Side-chain preferences of an antibody Fv against the serine-protein kinase RsbW

The surface of the bacterial kinase RsbW covered by this antibody Fv has two parts: a stretch of loop and helix that exposes prolines and other nonpolar side chains, and an adjoining set of strands rich in charged and polar groups. The heavy chain reaches both, while the light chain lies over the strands and a neighbouring loop. Every structure described here, like every gain, loss or lack of effect, is a computational estimate rather than a measurement.

The target sequence is: MKNIKNKIDKKLTIKSSTANLSTVRNFIKSSALECGFDEETTGKIILAVDEACTNIIKHAYNYSPDGEILVNVKFYNKKFSIIITDNGSSFDSSLIPEPNLEEYLKQKKVGGLGMFLMRKLMDQIKYSHPAKGKNRVTLVKYLS

The starting Fv is: VH: QITLKESGPTLVKPTQTLTLTCTVSGFSLLFYDVHWIRQPPGKALEWLGVIPDKGGKEYNAAFMSRLTITKDNSKNQVVLTMNNMDPVDTATYYCAREIYQIFGLGYWGQGTLVTVSS VL: DIQMTQSPSSLSASVGDRVTITCKASQDIDHLLAWYQQKPGKAPKLLIYDASNRFTGVPDRFSGSGYGTDFTFTISSLQPEDIATYFCQQDYDSPLTFGQGTKLEIK

Predicted complex (target, then binder):
Amino acid sequence: MKNIKNKIDKKLTIKSSTANLSTVRNFIKSSALECGFDEETTGKIILAVDEACTNIIKHAYNYSPDGEILVNVKFYNKKFSIIITDNGSSFDSSLIPEPNLEEYLKQKKVGGLGMFLMRKLMDQIKYSHPAKGKNRVTLVKYLS
Amino acid sequence: QITLKESGPTLVKPTQTLTLTCTVSGFSLLFYDVHWIRQPPGKALEWLGVIPDKGGKEYNAAFMSRLTITKDNSKNQVVLTMNNMDPVDTATYYCAREIYQIFGLGYWGQGTLVTVSS
Amino acid sequence: DIQMTQSPSSLSASVGDRVTITCKASQDIDHLLAWYQQKPGKAPKLLIYDASNRFTGVPDRFSGSGYGTDFTFTISSLQPEDIATYFCQQDYDSPLTFGQGTKLEIK
Repeated sequence: MKNIKNKIDKKLTIKSSTANLSTVRNFIKSSALECGFDEETTGKIILAVDEACTNIIKHAYNYSPDGEILVNVKFYNKKFSIIITDNGSSFDSSLIPEPNLEEYLKQKKVGGLGMFLMRKLMDQIKYSHPAKGKNRVTLVKYLS
Repeated sequence: QITLKESGPTLVKPTQTLTLTCTVSGFSLLFYDVHWIRQPPGKALEWLGVIPDKGGKEYNAAFMSRLTITKDNSKNQVVLTMNNMDPVDTATYYCAREIYQIFGLGYWGQGTLVTVSS
Repeated sequence: DIQMTQSPSSLSASVGDRVTITCKASQDIDHLLAWYQQKPGKAPKLLIYDASNRFTGVPDRFSGSGYGTDFTFTISSLQPEDIATYFCQQDYDSPLTFGQGTKLEIK
């Protein structure tokens, strides 16, 4: 029987290379399982985090391997939060297209996974700018 | 145009159950969480809770024993139910929508005053 | 619960004055702090999110700063239409909590 934690706060810093994504995946896997998520849900969380980190490497750092990505995992009150912070090129959150139900249903019909992947896998997605020159995405999954 | 509107009774007797409905327009409850907040006359705002689209629910522990929030995506409605009302629950009740993928309650209903008295 | 304490509780200022209101959190809330304006009989209006970012349509005389526990809201040049109660709100931890408000009046 595993000891299931009801509260964690853990941090990981990696360089902005895709070679480091396996380190992030292992960090998320151990953290989610430790909190009582099953393997299937843990896999969904890992996939969403992988997509978020890949987007940062591509868009914030333009594939430069010299950037830093901070991954902070928090869990309490059945709320699992992954907070990913970078110092790359500014992401203008006002440019995120607001969802359109008609387009969402159309993409769902054709099986589109692009911009909606993290939305399909996670319960909440939030973007913020904690300081000038910093970008952050917060992904939330609730333990049922 | 994004709108939220609270509706329900304006007068409730002590011990009765309050049911308020937030009817939304201009956005889909599939993409946005709607919160319930109240403000007793002359006092600070009090957050009551939220029910996110895909699961989980977050209720203020101070109200959790008598609070239920539900939603119906097809009717564009988010419903607050609060049991065992007391005169101290007299307040203006608001529903509010978060900004898309940003922390902050960007859009508020006009509010409805609920008075709890004999 | 995270308590949000505002200072001052009320304040009078003249048109054109610089107005500063502070908000202190009972624990570290990172940058997850919003500022709202509420006029009598009206719903709150969001002014600032993430401690320092103006919401859409908010005039640039409104600004915010801070990180951790200490946050500041500033009106650079007070206008007659700015008469309202202003309050902060943290979004770091459930329950979301609000400051008690600062009532701003024109002299």

Residues are numbered sequentially along each chain, not by an antibody convention. Each mutant is made from, and compared with, the best design so far, called the parent.

The first mutant combines heavy-chain Gln101→Val and Ile102→Arg in CDR-H3. The glutamine lies against target Ile125 and pairs backbone to backbone with target Tyr127; the isoleucine touches target Ser93 and makes a backbone hydrogen bond to target Lys126. Predicted binding after these edits is sharply reduced, and the parent stays. No reliable bound structure emerges, so the cause is uncertain, although an arginine beside target Lys126 could be repelled.

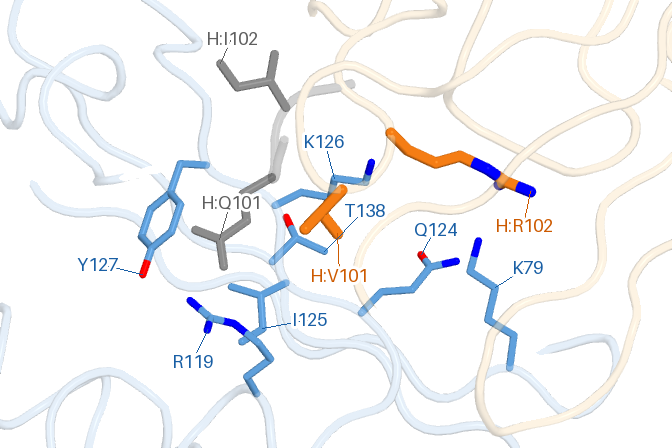
Heavy-chain Gln101→Val and Ile102→Arg are laid onto the parent's pose near target Ile125, Lys126 and Tyr127, with old side chains gray, new ones orange and target residues blue. Dashes in these pictures mark polar contacts in a single prediction; the description keeps to bonds found in a majority of the models.

Heavy-chain Tyr32→Ile replaces a CDR-H1 ring that rests on target Pro99. The modelled interface is far more stable, and this mutant becomes the parent. The isoleucine meets target Glu98, while heavy-chain Lys54, Tyr100 and Ile102 gain packing against target Lys120, Pro97 and Ser94, respectively. The smaller side chain may let the surrounding loops settle more closely.

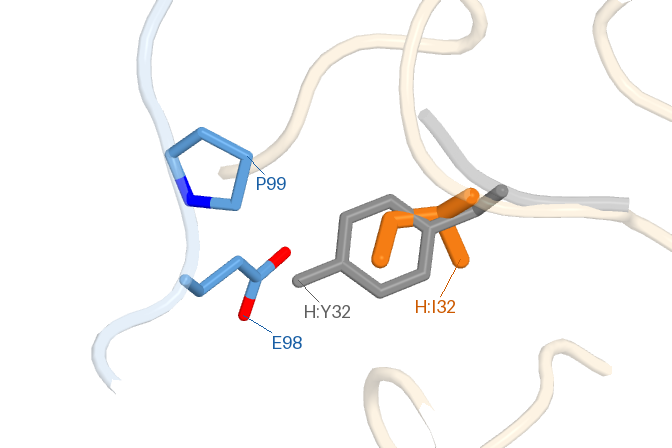
Heavy-chain Tyr32→Ile is shown with target Glu98 and Pro99.

Heavy-chain Lys54→Arg and Glu58→Leu both fall in CDR-H2. The lysine hydrogen-bonds to the backbone of target Arg119 and Lys120, and the glutamate forms a salt bridge with target Lys79 and a hydrogen bond with target Tyr142. Together the edits lower predicted affinity and are dropped. The leucine still touches target Tyr142, but those polar bonds vanish, and the arginine sits near target Lys44 and Lys141. Lost pairing and like-charge repulsion could both contribute.

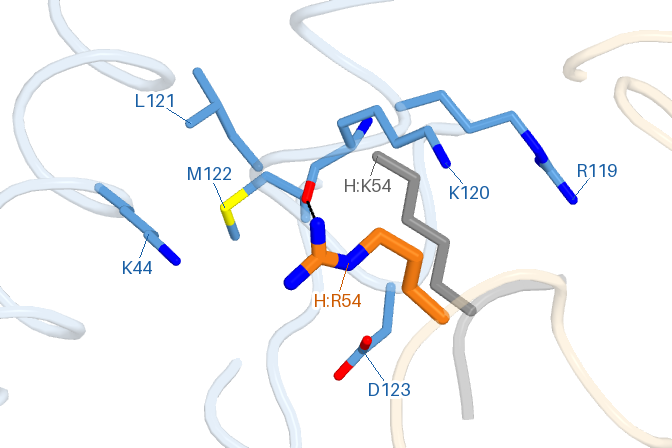
Heavy-chain Lys54→Arg is shown with target Lys44, Arg119 and Lys120.

Heavy-chain Gly56→Ile in CDR-H2 and Ile99→Trp in CDR-H3 enlarge residues that only graze target Tyr142 and Lys126, respectively. Computed binding is greatly reduced, so neither is kept. The complex cannot be modelled with confidence; perhaps these sites lack room, or the original residues support the shapes of their loops.

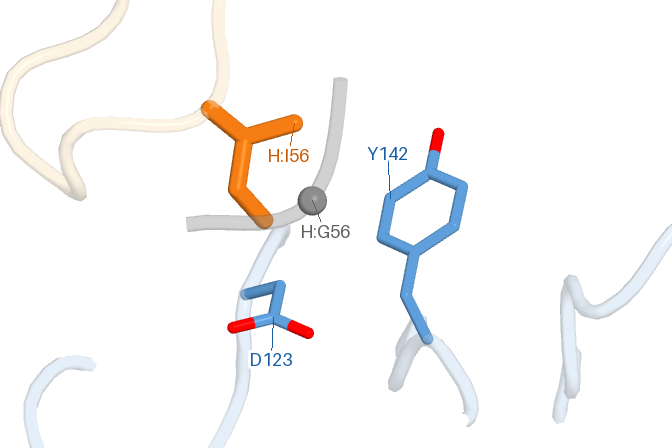
Heavy-chain Gly56→Ile is shown with target Asp123 and Tyr142.

Heavy-chain Phe31→Trp alters a CDR-H1 ring nestled among target Pro99, Asn100, Leu101, Tyr104 and Arg119. The interface is predicted to be about as stable as before, and the parent is retained. The indole adds a hydrogen bond to the backbone of target Pro99 but loses contact with target Arg119, apparently an even exchange.

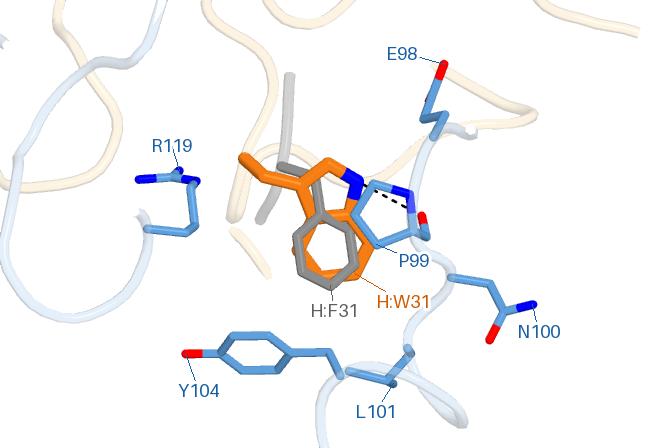
Heavy-chain Phe31→Trp is shown with target Pro99, Leu101, Tyr104 and Arg119.

Heavy-chain Phe31→Arg changes the same ring, alongside heavy-chain Arg97→Lys in CDR-H3, where the original arginine forms a salt bridge with target Glu98. The pair lowers expected affinity steeply and is discarded. No trustworthy pose is available to explain this. A charge may suit the largely nonpolar patch poorly, or the shorter lysine may fail to reach its partner.

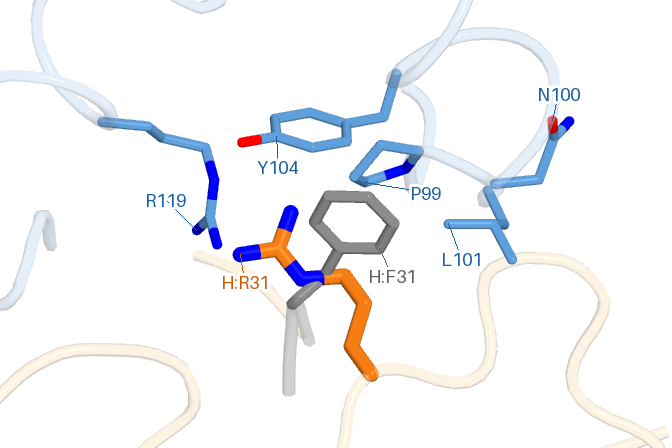
Heavy-chain Phe31→Arg is laid onto the parent's pose near target Pro99, Leu101, Tyr104 and Arg119.

The next mutant carries heavy-chain Ile102→Met and light-chain Asn53→Arg. The isoleucine touches target Ser94 and has its backbone bond to target Lys126, whereas the CDR-L2 asparagine has no consistent partner. Predicted binding is improved, and both edits enter the parent. The methionine spans target Ser93 and Ser94, though without the backbone bond. The arginine packs against and hydrogen-bonds to target His129, whose backbone also gains a bond from light-chain Asp50. Longer reach at either site may explain the gain.

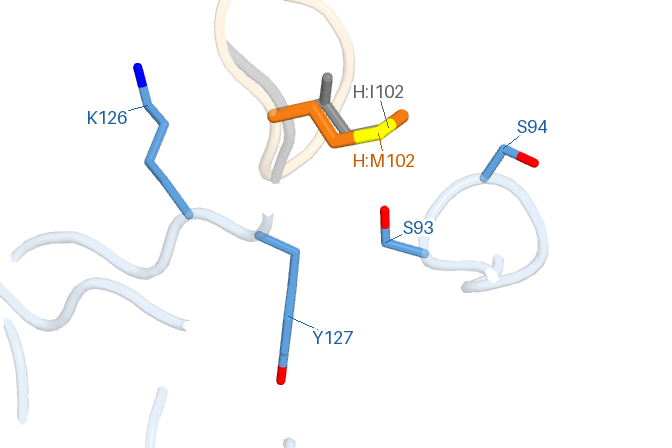
Heavy-chain Ile102→Met is shown with target Ser93, Ser94, Lys126 and Tyr127.

Heavy-chain Lys54→Tyr is paired with light-chain His31→Tyr. The lysine bonds to the backbone of target Arg119 and touches target Asp123; the CDR-L1 histidine contacts target Ser128, His129, Pro130 and Arg136. The computed interface is much less stable, and the parent stands. Light-chain Tyr31 preserves those contacts and adds a hydrogen bond to target Arg136, while heavy-chain Tyr54 loses the backbone bond. That loss is the more visible explanation, but the edits are not separated.

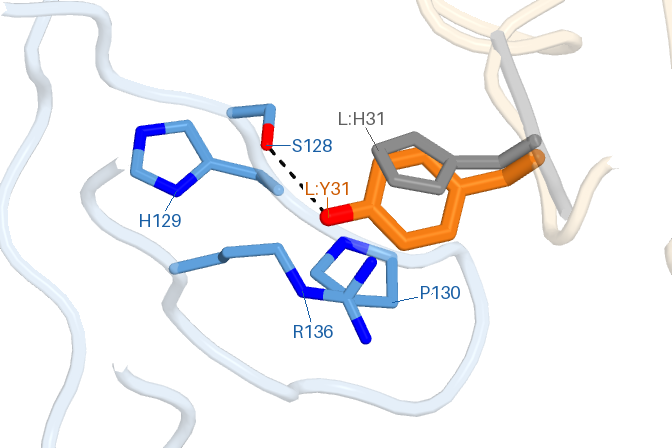
Light-chain His31→Tyr is shown with target Ser128, His129, Pro130 and Arg136.

Heavy-chain Lys54→His and Glu58→Phe again replace the lysine bonded to target Arg119 and the glutamate bonded to target Lys79 and Tyr142. They lower predicted affinity and are set aside. The rings rest on target Asp123 and Tyr142, respectively, without the polar bonds, suggesting that packing alone is a poor substitute here.

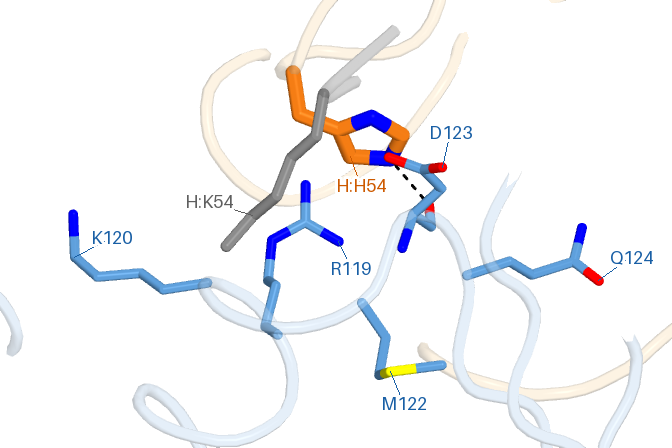
Heavy-chain Lys54→His is shown with target Arg119, Lys120 and Asp123.

Heavy-chain Phe31→Trp, at the patch around target Pro99, now accompanies light-chain Asp50→Arg, which replaces a CDR-L2 acid touching target Ser128 and the backbone of target His129. Expected binding is severely reduced, leaving the parent in place. The binding geometry is unresolved. Because the tryptophan alone is neutral in an earlier parent, suspicion falls on the arginine, which brings bulk and positive charge near light-chain Arg53.

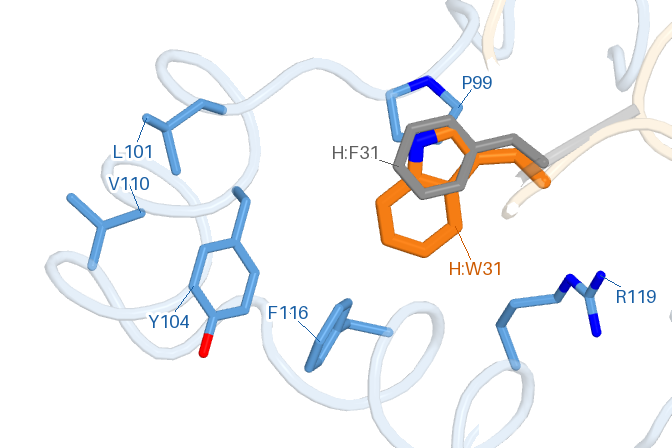
Heavy-chain Phe31→Trp is shown with target Pro99, Leu101, Tyr104 and Phe116.

Heavy-chain Pro52→Met changes a CDR-H2 residue lying against target Tyr142. The modelled interface is about as stable as the parent's, and the mutant is not adopted. The methionine also reaches target Gln124, and heavy-chain Lys54 gains a bond to the backbone of target Met122. Lost packing between heavy-chain Glu58 and target Lys79 may offset these gains.

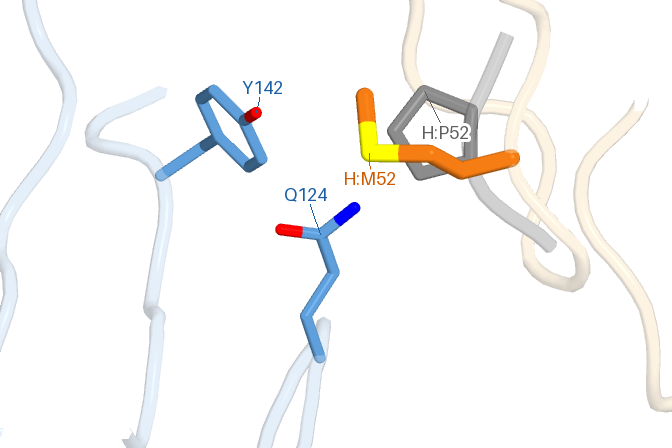
Heavy-chain Pro52→Met is shown with target Gln124 and Tyr142.

Light-chain Asp50→Gly replaces the acid beside target Ser128 and His129, and light-chain Tyr92→Phe alters a CDR-L3 residue hydrogen-bonded to target Lys74. These edits leave predicted affinity essentially unchanged and are not carried forward. The glycine makes no lasting contact and the phenylalanine only brushes target Lys74. The original hydrogen bonds may be worth little, as often happens where water can replace them.

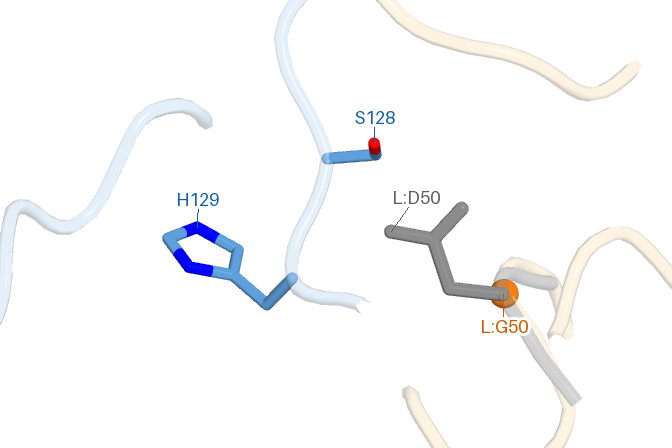
Light-chain Asp50→Gly is shown with target Ser128 and His129.

Heavy-chain Asp33→Asn is combined with heavy-chain Pro52→Met. The CDR-H1 aspartate hydrogen-bonds to target Gln124, and the proline touches target Tyr142. Computed binding is improved, making this mutant the parent. The methionine repeats the contacts it makes alone, while the asparagine scarcely reaches target Gln124. Since the methionine alone is neutral, the asparagine appears to make the difference, at least in its company. The contacts do not show why, though a neutral amide generally costs less to shield from water than a carboxylate.

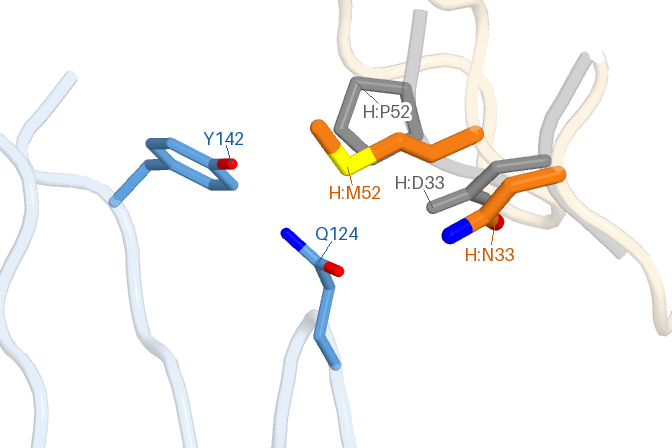
Heavy-chain Pro52→Met and Asp33→Asn are shown with target Gln124 and Tyr142.

Heavy-chain Phe103→Asp and light-chain Tyr92→Asn replace a CDR-H3 ring lying across target Lys126 and Ser128 and the tyrosine bonded to target Lys74. The predicted interface is less stable, and the parent is kept. The aspartate forms a salt bridge with target Lys126, while the asparagine has no settled contact. The bridge may not repay the lost ring packing. The light-chain hydroxyl already appears dispensable, but losing that ring could also matter.

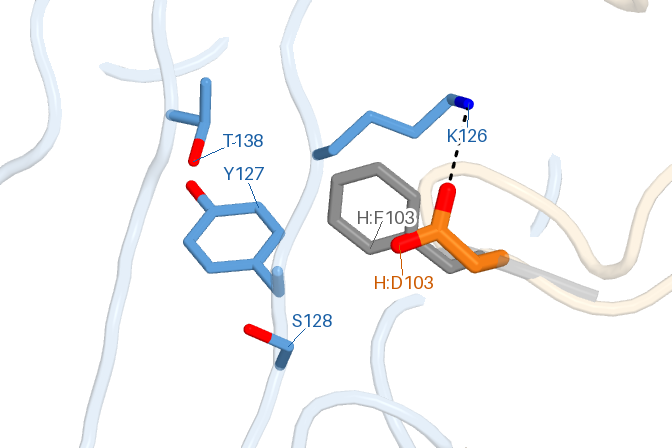
Heavy-chain Phe103→Asp is shown with target Lys126, Tyr127, Ser128 and Thr138.

The best design overall carries heavy-chain Tyr32→Ile, Asp33→Asn, Pro52→Met and Ile102→Met with light-chain Asn53→Arg. It is predicted to bind far better than the starting Fv, through a confidently modelled interface.

Its sequence is: VH: QITLKESGPTLVKPTQTLTLTCTVSGFSLLFINVHWIRQPPGKALEWLGVIMDKGGKEYNAAFMSRLTITKDNSKNQVVLTMNNMDPVDTATYYCAREIYQMFGLGYWGQGTLVTVSS VL: DIQMTQSPSSLSASVGDRVTITCKASQDIDHLLAWYQQKPGKAPKLLIYDASRRFTGVPDRFSGSGYGTDFTFTISSLQPEDIATYFCQQDYDSPLTFGQGTKLEIK

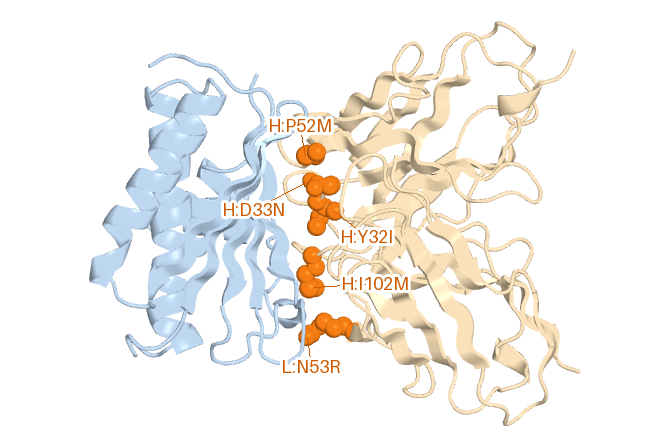
The final complex is shown with the target pale blue, the binder pale orange and side chains that differ from the start as orange spheres.

Against the target's helix and loop, the predictions favor aromatic rings at heavy-chain positions 31 and 100 and a smaller aliphatic residue at 32, the clearest single gain. Along the strands, they favor keeping the backbone pairing of heavy-chain Gln101, the ring of heavy-chain Phe103 and the bonds from heavy-chain Lys54 to the target backbone. The preferred design also matches charges: heavy-chain Glu58, Arg97 and Glu98 meet target Lys79, Glu98 and Lys126, while light-chain Asp30 and Arg53 meet target Arg136 and Asp92. Heavy-chain Met102 is favored together with light-chain Arg53, as is heavy-chain Asn33 with heavy-chain Met52.

The cautions all come from paired edits and are therefore less certain. The predictions argue against replacing heavy-chain Lys54, Glu58 or Gln101, adding bulk at heavy-chain 56 and 99, trading the heavy-chain rings at 31 and 103 for charges, or placing arginine at heavy-chain 102 or light-chain 50.